# Designing a minibinder for NADH dehydrogenase [ubiquinone] 1 alpha subcomplex assembly factor 3

The canine target: MDVTPIIYANQNVITGYGKGKFFINDNIYLGSHIIFPNKIISYLNLNISNLENIIELLDETLDIVLIGTGKDHIFLPNEVKDNFLKRGFNLEHMSTGAVCRTYNILLYEGRNVCAALISL

The starting binder: VSNDPIIYSRSKILPVRDYDDPDNKSRDFGLYLAVVNDRDGDPGILYIATLDENNRVLEAKPILRKPPHDRRARLDALVKAAKAFFESR

Predicted starting complex, target first:
């Protein structure tokens, strides 16, 4: 069975990660980033302890925010999740590699998804 | 559960490469979303597939059976299923 690649019309698609970089739409981005379907924000000091600071950067129309916690999945305190929810944002967290893949799935599903990615 | 016909969308979500994998021998997970009907006519099963070097499907694993109709519920179910799948690797 053969499959045809999906072409995402003018949206940011993640195609790779690692070596301190992200590969998005044939471009390379160094360090941690916040990825939206139509914009990319560099956030080099992104880490677990400052995740809530990104709320000010989020579009109110987002369906979900995915947090890529680095090489391994790190569980976030419920209070962090609650703070996003109080501001109206749905939050989920996974390892950075899992977020890169899940982001693309949700983009295909037509979701307005944000990926906040701690680089490897 | 019966073996209903599977109707693939033949679209593949582009694979995501892990550049920290030194062997690069793990097959890229081509993300393969297919809506398949079951006997009840519901949108059936979403799959994730492993691909070979020619983008042919080697193995497809269902990640979400009978996805919810409600848009928000479907999102939550899909995220949970994807998280479980990718974190098990």
């Amino acid at each position: 069975m053969d499959v045809t690649p999906i072409i995402y019309a003018n949206q940011n698609v993640i195609t790779g990660y690692g070596k301190g970089k992200f590969f998005i739409n044939d471009n390379i981005y160094l360090g941690s980033h916040i990825i939206f379907p139509n914009k990319i924000i560099s956030y080099l000091n992104l880490n677990i302890s400052n995740l809530e600071n990104i709320i000010e950067l989020l579009d109110e129309t987002l369906d979900i925010v995915l947090i890529g916690t680095g090489k391994d999945h790190i569980f976030l305190p419920n209070e962090v999740k609650d703070n996003f929810l109080k501001r109206g944002f749905n939050l989920e967290h996974m390892s950075t590699g899992a977020v890169c893949r899940t982001y693309n799935i949700l983009l295909y599903e037509g979701r307005n998804v944000c990926a906040a990615l701690i680089s490897l | 559960v019966s073996n209903d016909p599977i109707i693939y969308s033949r679209s593949k979500i582009l694979p995501v490469r892990d550049y920290d994998d030194p062997d690069n021998k793990s097959r890229d997970f081509g993300l393969y979303l297919a809506v398949v009907n079951d006997r009840d006519g519901d949108p059936g099963i979403l799959y994730i597939a492993t691909l070979d070097e020619n983008n042919r499907v080697l193995e497809a694993k269902p990640i979400l059976r009978k996805p919810p109709h409600d848009r928000r519920a479907r999102l939550d179910a899909l995220v949970k299923a994807a998280k479980a799948f990718f974190e098990s690797r």

Every structure and binding change here was predicted by a computer model, and none was measured.

## The binder's strands and loops

The first variant combined S9F, V16Q and F86Q, and predicted binding was sharply reduced. The binder's loop residue Val16 had nestled against target Gly16, Tyr17, Cys100 and Arg101, whereas glutamine only grazed target Thr15 and Gly16. On the binder's helix, Gln86 hydrogen-bonded to target Arg101 but lost phenylalanine's contact with target Ile105. The binder shifted, perhaps because two nonpolar anchors had turned polar, and the starting sequence remained the working design.

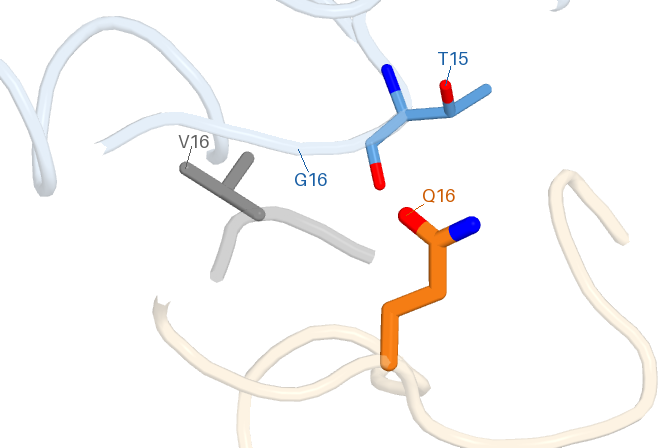
V16Q near target Thr15 and Gly16, with the old binder overlaid on the new pose, the old side chain gray, the new one orange and the target blue. These views use one predicted model apiece and draw its polar contacts as dashes; the text goes by what most predictions agree on, which may be fewer bonds.

With I13K, L31Y and R74M, predicted binding was essentially unchanged. The binder gave up Ile13's contacts with target Ile6, Asn104, Ile105 and Tyr108, and Arg74's salt bridge to target Glu109, while its Tyr31 still reached target Ile105. A new bridge from binder Arg10 to that same glutamate may have compensated. Nothing was kept.

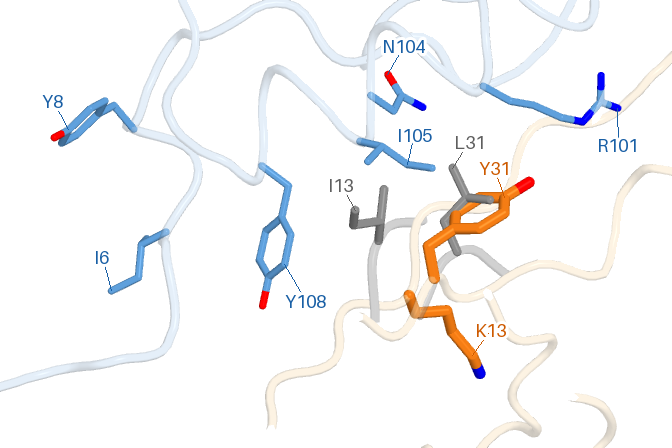
I13K and L31Y with target Ile6, Arg101, Asn104, Ile105 and Tyr108.

R17Q, N55F and R56N left the prediction about level and were dropped. Binder position 17 hydrogen-bonded to target Thr15 and Tyr17 through its backbone, which glutamine did just as arginine had. The other two positions had only brushed the target.

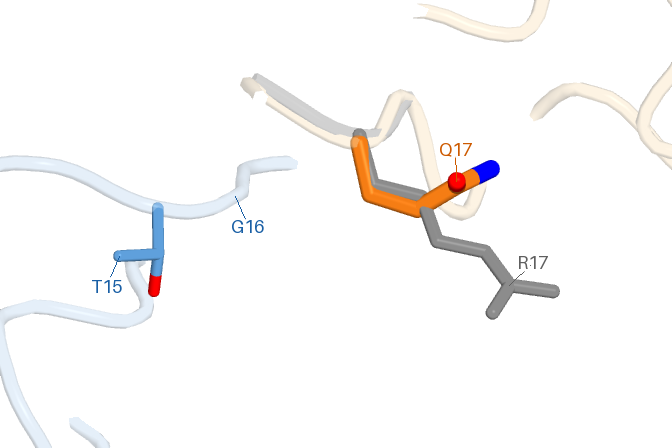
R17Q beside target Thr15 and Gly16.

The calculation was similarly indifferent to F29E, K66R and P67D. These binder loop positions made no lasting contact before or after. Binder Asp28 gained a salt bridge to target Arg101, but other contacts loosened, and the working design stood.

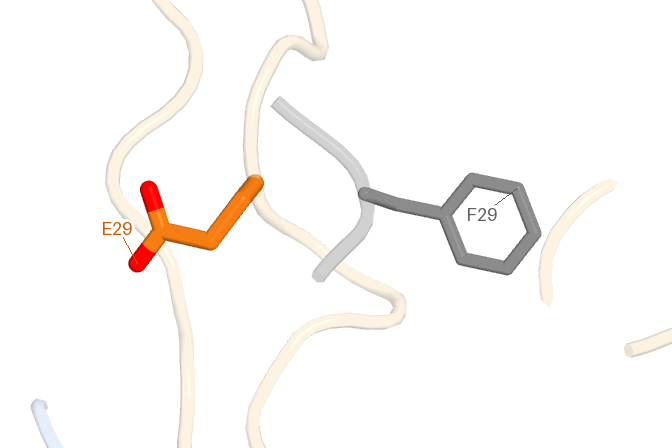
F29E, with the old binder overlaid on the new pose and no target residue near enough to draw.

## Around the target's Ile105 and Glu109

Next came L31D, L78M and F86N, which the calculation disfavored. Binder Leu31, Leu78 and Phe86 had all rested against target Ile105, and none of their replacements did. Asn86 hydrogen-bonded to target Arg101, but that apparently could not make up for uncovering a hydrophobic side chain. The variant was discarded.

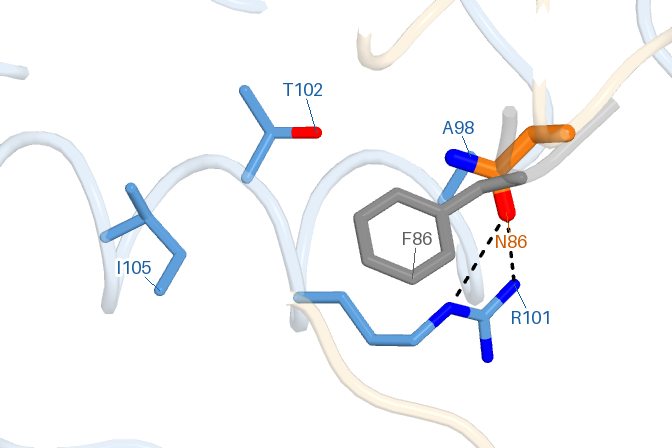
F86N among target Ala98, Arg101, Thr102 and Ile105.

S11A, D70N and R74F made no appreciable difference to predicted binding and were not retained. In the binder's first strand, Ala11 kept serine's contact with target Ile6 but lost target Tyr108. On its helix, Phe74 lay against target Glu109 in place of arginine's salt bridge, again suggesting that this charge pair was dispensable.

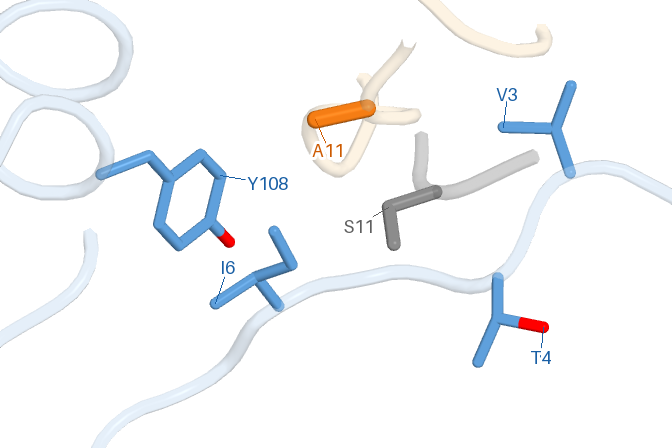
S11A with target Val3, Thr4, Ile6 and Tyr108.

Predicted binding also held steady with K12I, V57I and R74Y. Binder Ile12 still touched target Val3, though lysine's backbone hydrogen bonds to target Thr4 and Ile6 disappeared, and binder Tyr74 only skimmed target Glu109. The pairing with the target's N-terminal stretch seemed adjustable. The working design stayed.

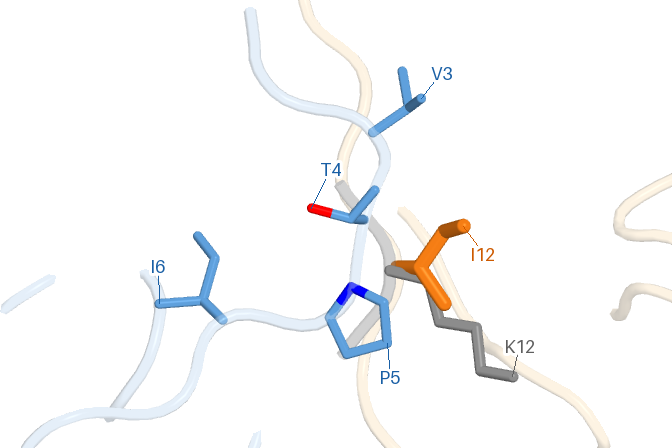
K12I alongside target Val3, Thr4, Pro5 and Ile6.

For I13F, D20S and L31I, the prediction was again about the same. Binder positions 13 and 31 both let go of target Ile105, and Ser20 lacked aspartate's hydrogen bond to the backbone of target Lys19. The contacts do not explain why this cost so little. These mutations were set aside too.

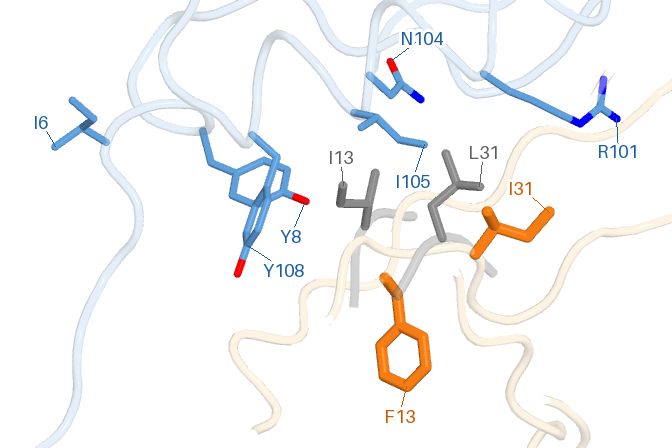
I13F and L31I near target Ile6, Arg101, Asn104, Ile105 and Tyr108.

S11A, F29E and A82L improved predicted binding, and this variant became the working design. On the binder's helix, Ala82 had reached only target Thr102, while the longer leucine also met target Ile105. Binder Ala11 made only glancing contacts and Glu29 no lasting ones, though Asp28 again paired with target Arg101. Since S11A and F29E had each appeared in neutral variants, fuller hydrophobic packing by Leu82 is a plausible explanation, but it was never tested alone.

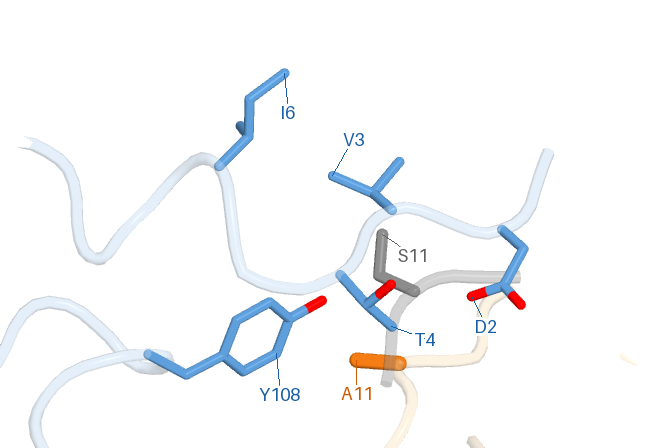
S11A with target Asp2, Val3, Thr4, Ile6 and Tyr108.

## Around the target's Tyr17 and Arg101

Against this new working design, V16A, L33F and L82I reduced predicted binding and were rejected. Binder Ala16 kept its backbone hydrogen bond to target Arg101 and its contact with target Tyr17, but lost target Gly16 and Cys100. Binder Ile82 preserved leucine's partners and Phe33 settled against target Ile105, so an underfilled site at position 16 seems the likeliest cause.

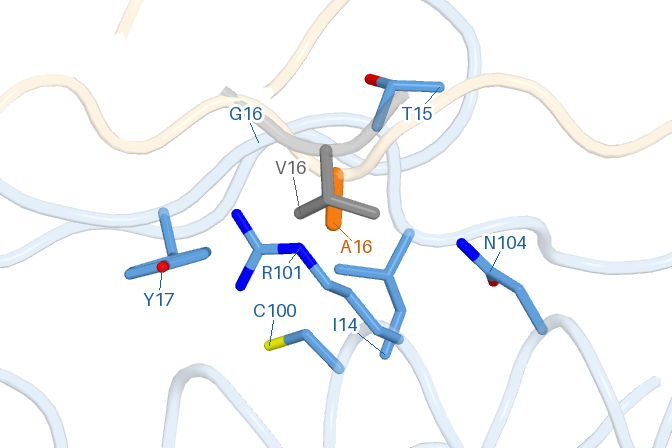
V16A amid target Gly16, Tyr17, Cys100 and Arg101.

The calculation also disfavored V16W, Y32N and L75R. Binder Trp16 touched target Tyr17 and Arg101 but lost valine's backbone hydrogen bond. The binder moved, and its residues 17 and 19 each lost a backbone bond, suggesting that tryptophan was too bulky. On its helix, Arg75 formed a salt bridge with target Asp63 but gave up leucine's contact with target Leu106. None of the three was kept.

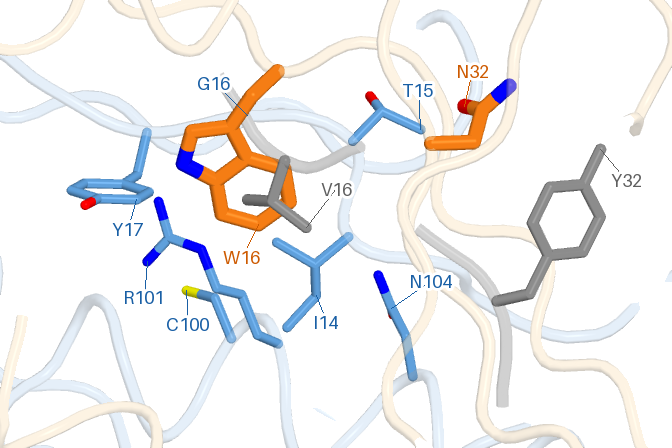
V16W and Y32N, with target Gly16, Tyr17, Cys100 and Arg101.

N24G, D40G and T50I were favored by the calculation and joined the working design. Binder Asn24 had hydrogen-bonded to target Arg101, yet none of the new residues made a lasting target contact. Elsewhere, binder Arg74 and Leu78 regained target Glu109, while other contacts faded. The interface offers no clear explanation, though the glycines may have eased the binder's loop geometry.

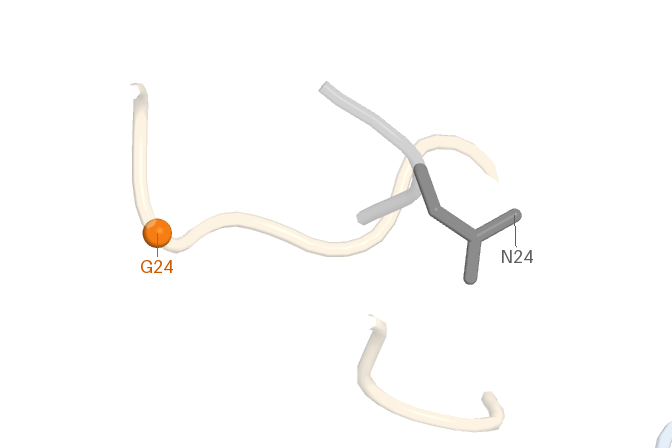
N24G, with the old binder overlaid on the new pose and no target residue within drawing range.

## The binder's helix and its surroundings

With A11V, Y19L and L75Y, predicted binding was reduced, so the working design stood. Binder Leu19 kept tyrosine's backbone bond to target Tyr17 and most of its neighbors, though not target Gly16. Binder Tyr75 exchanged target Asp63, Leu106 and Arg111 for Ile64 and Asn90, and nearby binder Arg71 lost its hold on target Arg111. The larger ring may have unsettled that end of the helix.

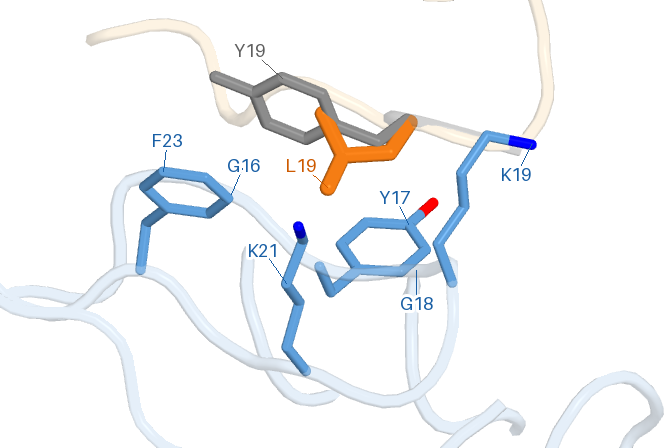
Y19L among target Gly16, Tyr17, Gly18, Lys19, Lys21 and Phe23.

I13D, R17Y and L82P were strongly disfavored and went no further. Binder Tyr17 preserved both backbone bonds, but Asp13 lost target Ile105. Binder Pro82 lost target Thr102, and Phe86, one turn along, came away from target Ile105. Proline lacks the amide hydrogen that a helix needs, so local distortion is a reasonable suspect.

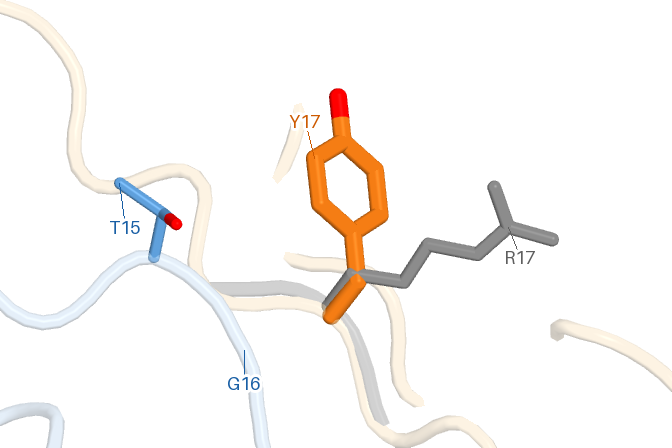
R17Y next to target Thr15 and Gly16.

S9R, L64R and P67L left predicted binding much as it was and were not adopted. Binder Arg9 merely brushed target Met1, and the other two positions stayed clear of the target, probably leaving their chemistry little to act on.

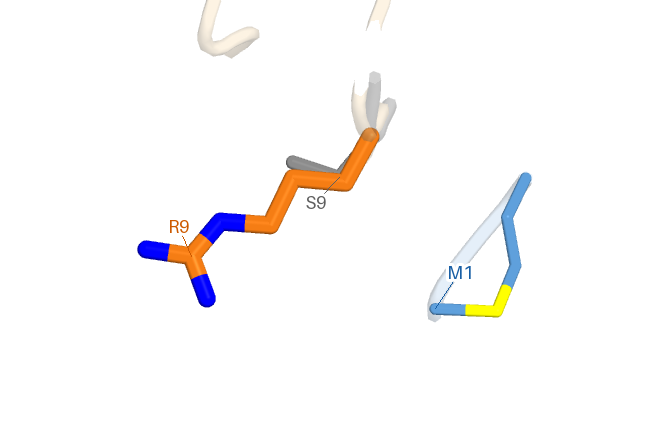
S9R near target Met1.

Nor did K25D, R72K and A81L move the prediction appreciably. Binder Lys72 remained positive and grazed target Asn90 as arginine had, while positions 25 and 81 stayed out of contact. The working design was retained.

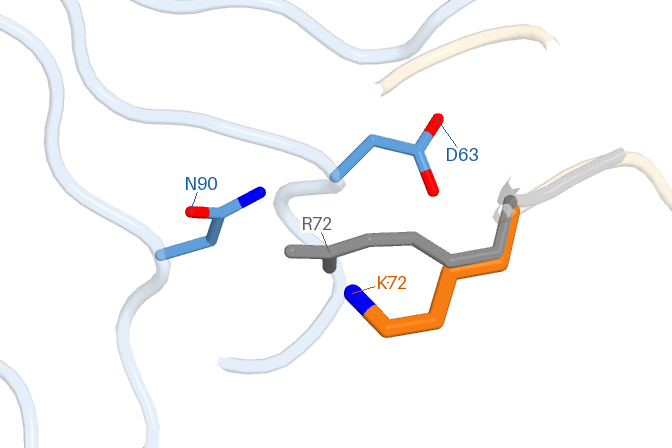
R72K near target Asp63 and Asn90.

V16W, D20Y and L82Y brought a large reduction in predicted binding and were discarded. Of valine's partners, binder Trp16 kept only target Arg101, and binder Tyr20 lost the bond to target Lys19. Binder Tyr82 added contacts with target Leu106 and Glu109, but the binder shifted and its Arg17 lost a backbone bond to target Thr15. The added bulk plausibly pushed the loop out of position.

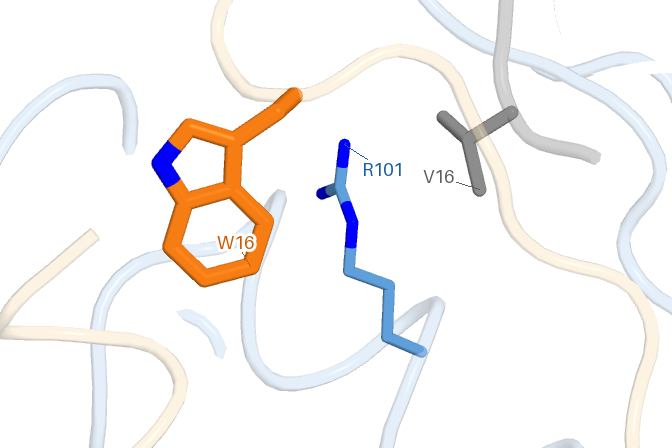
V16W beside target Arg101, with the old binder overlaid on the new pose.

## What the target asks of a binder

The best design carried S11A, N24G, F29E, D40G, T50I and A82L. Its modelled interface was confident, and its predicted binding was greatly improved over the start.

Its sequence: VSNDPIIYSRAKILPVRDYDDPDGKSRDEGLYLAVVNDRGGDPGILYIAILDENNRVLEAKPILRKPPHDRRARLDALVKALKAFFESR

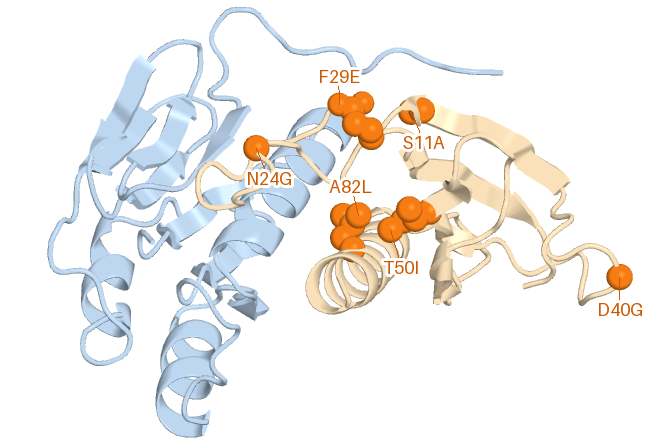
The final complex, with the target pale blue, the binder pale orange and side chains that differ from the start as orange spheres.

Because mutations always came in groups, lessons about single positions are inferences. The predictions favor a binder loop that runs along target Thr15 to Lys19, held by backbone bonds from binder residues 17 and 19, with Tyr19 against target Phe23. At binder position 16 they favor compact, nonpolar valine: variants with a smaller, larger or polar residue there all fared worse.

They also favor a hydrophobic helix face, with binder Leu75, Leu78 and Val79 around target Leu106, Leu82 over target Thr102 and Ile105, and Phe86 across target Ala98, Arg101 and Ile105. Polar partners bordered this face, including binder Asp28 with target Arg101 and binder Lys83 with target Glu92, while binder positions 13, 17 and 74 tolerated some variety. The predictions argue against polar residues at binder position 86, arginine or tyrosine at 75, and proline or tyrosine at 82, even where a replacement offers a new hydrogen bond or salt bridge.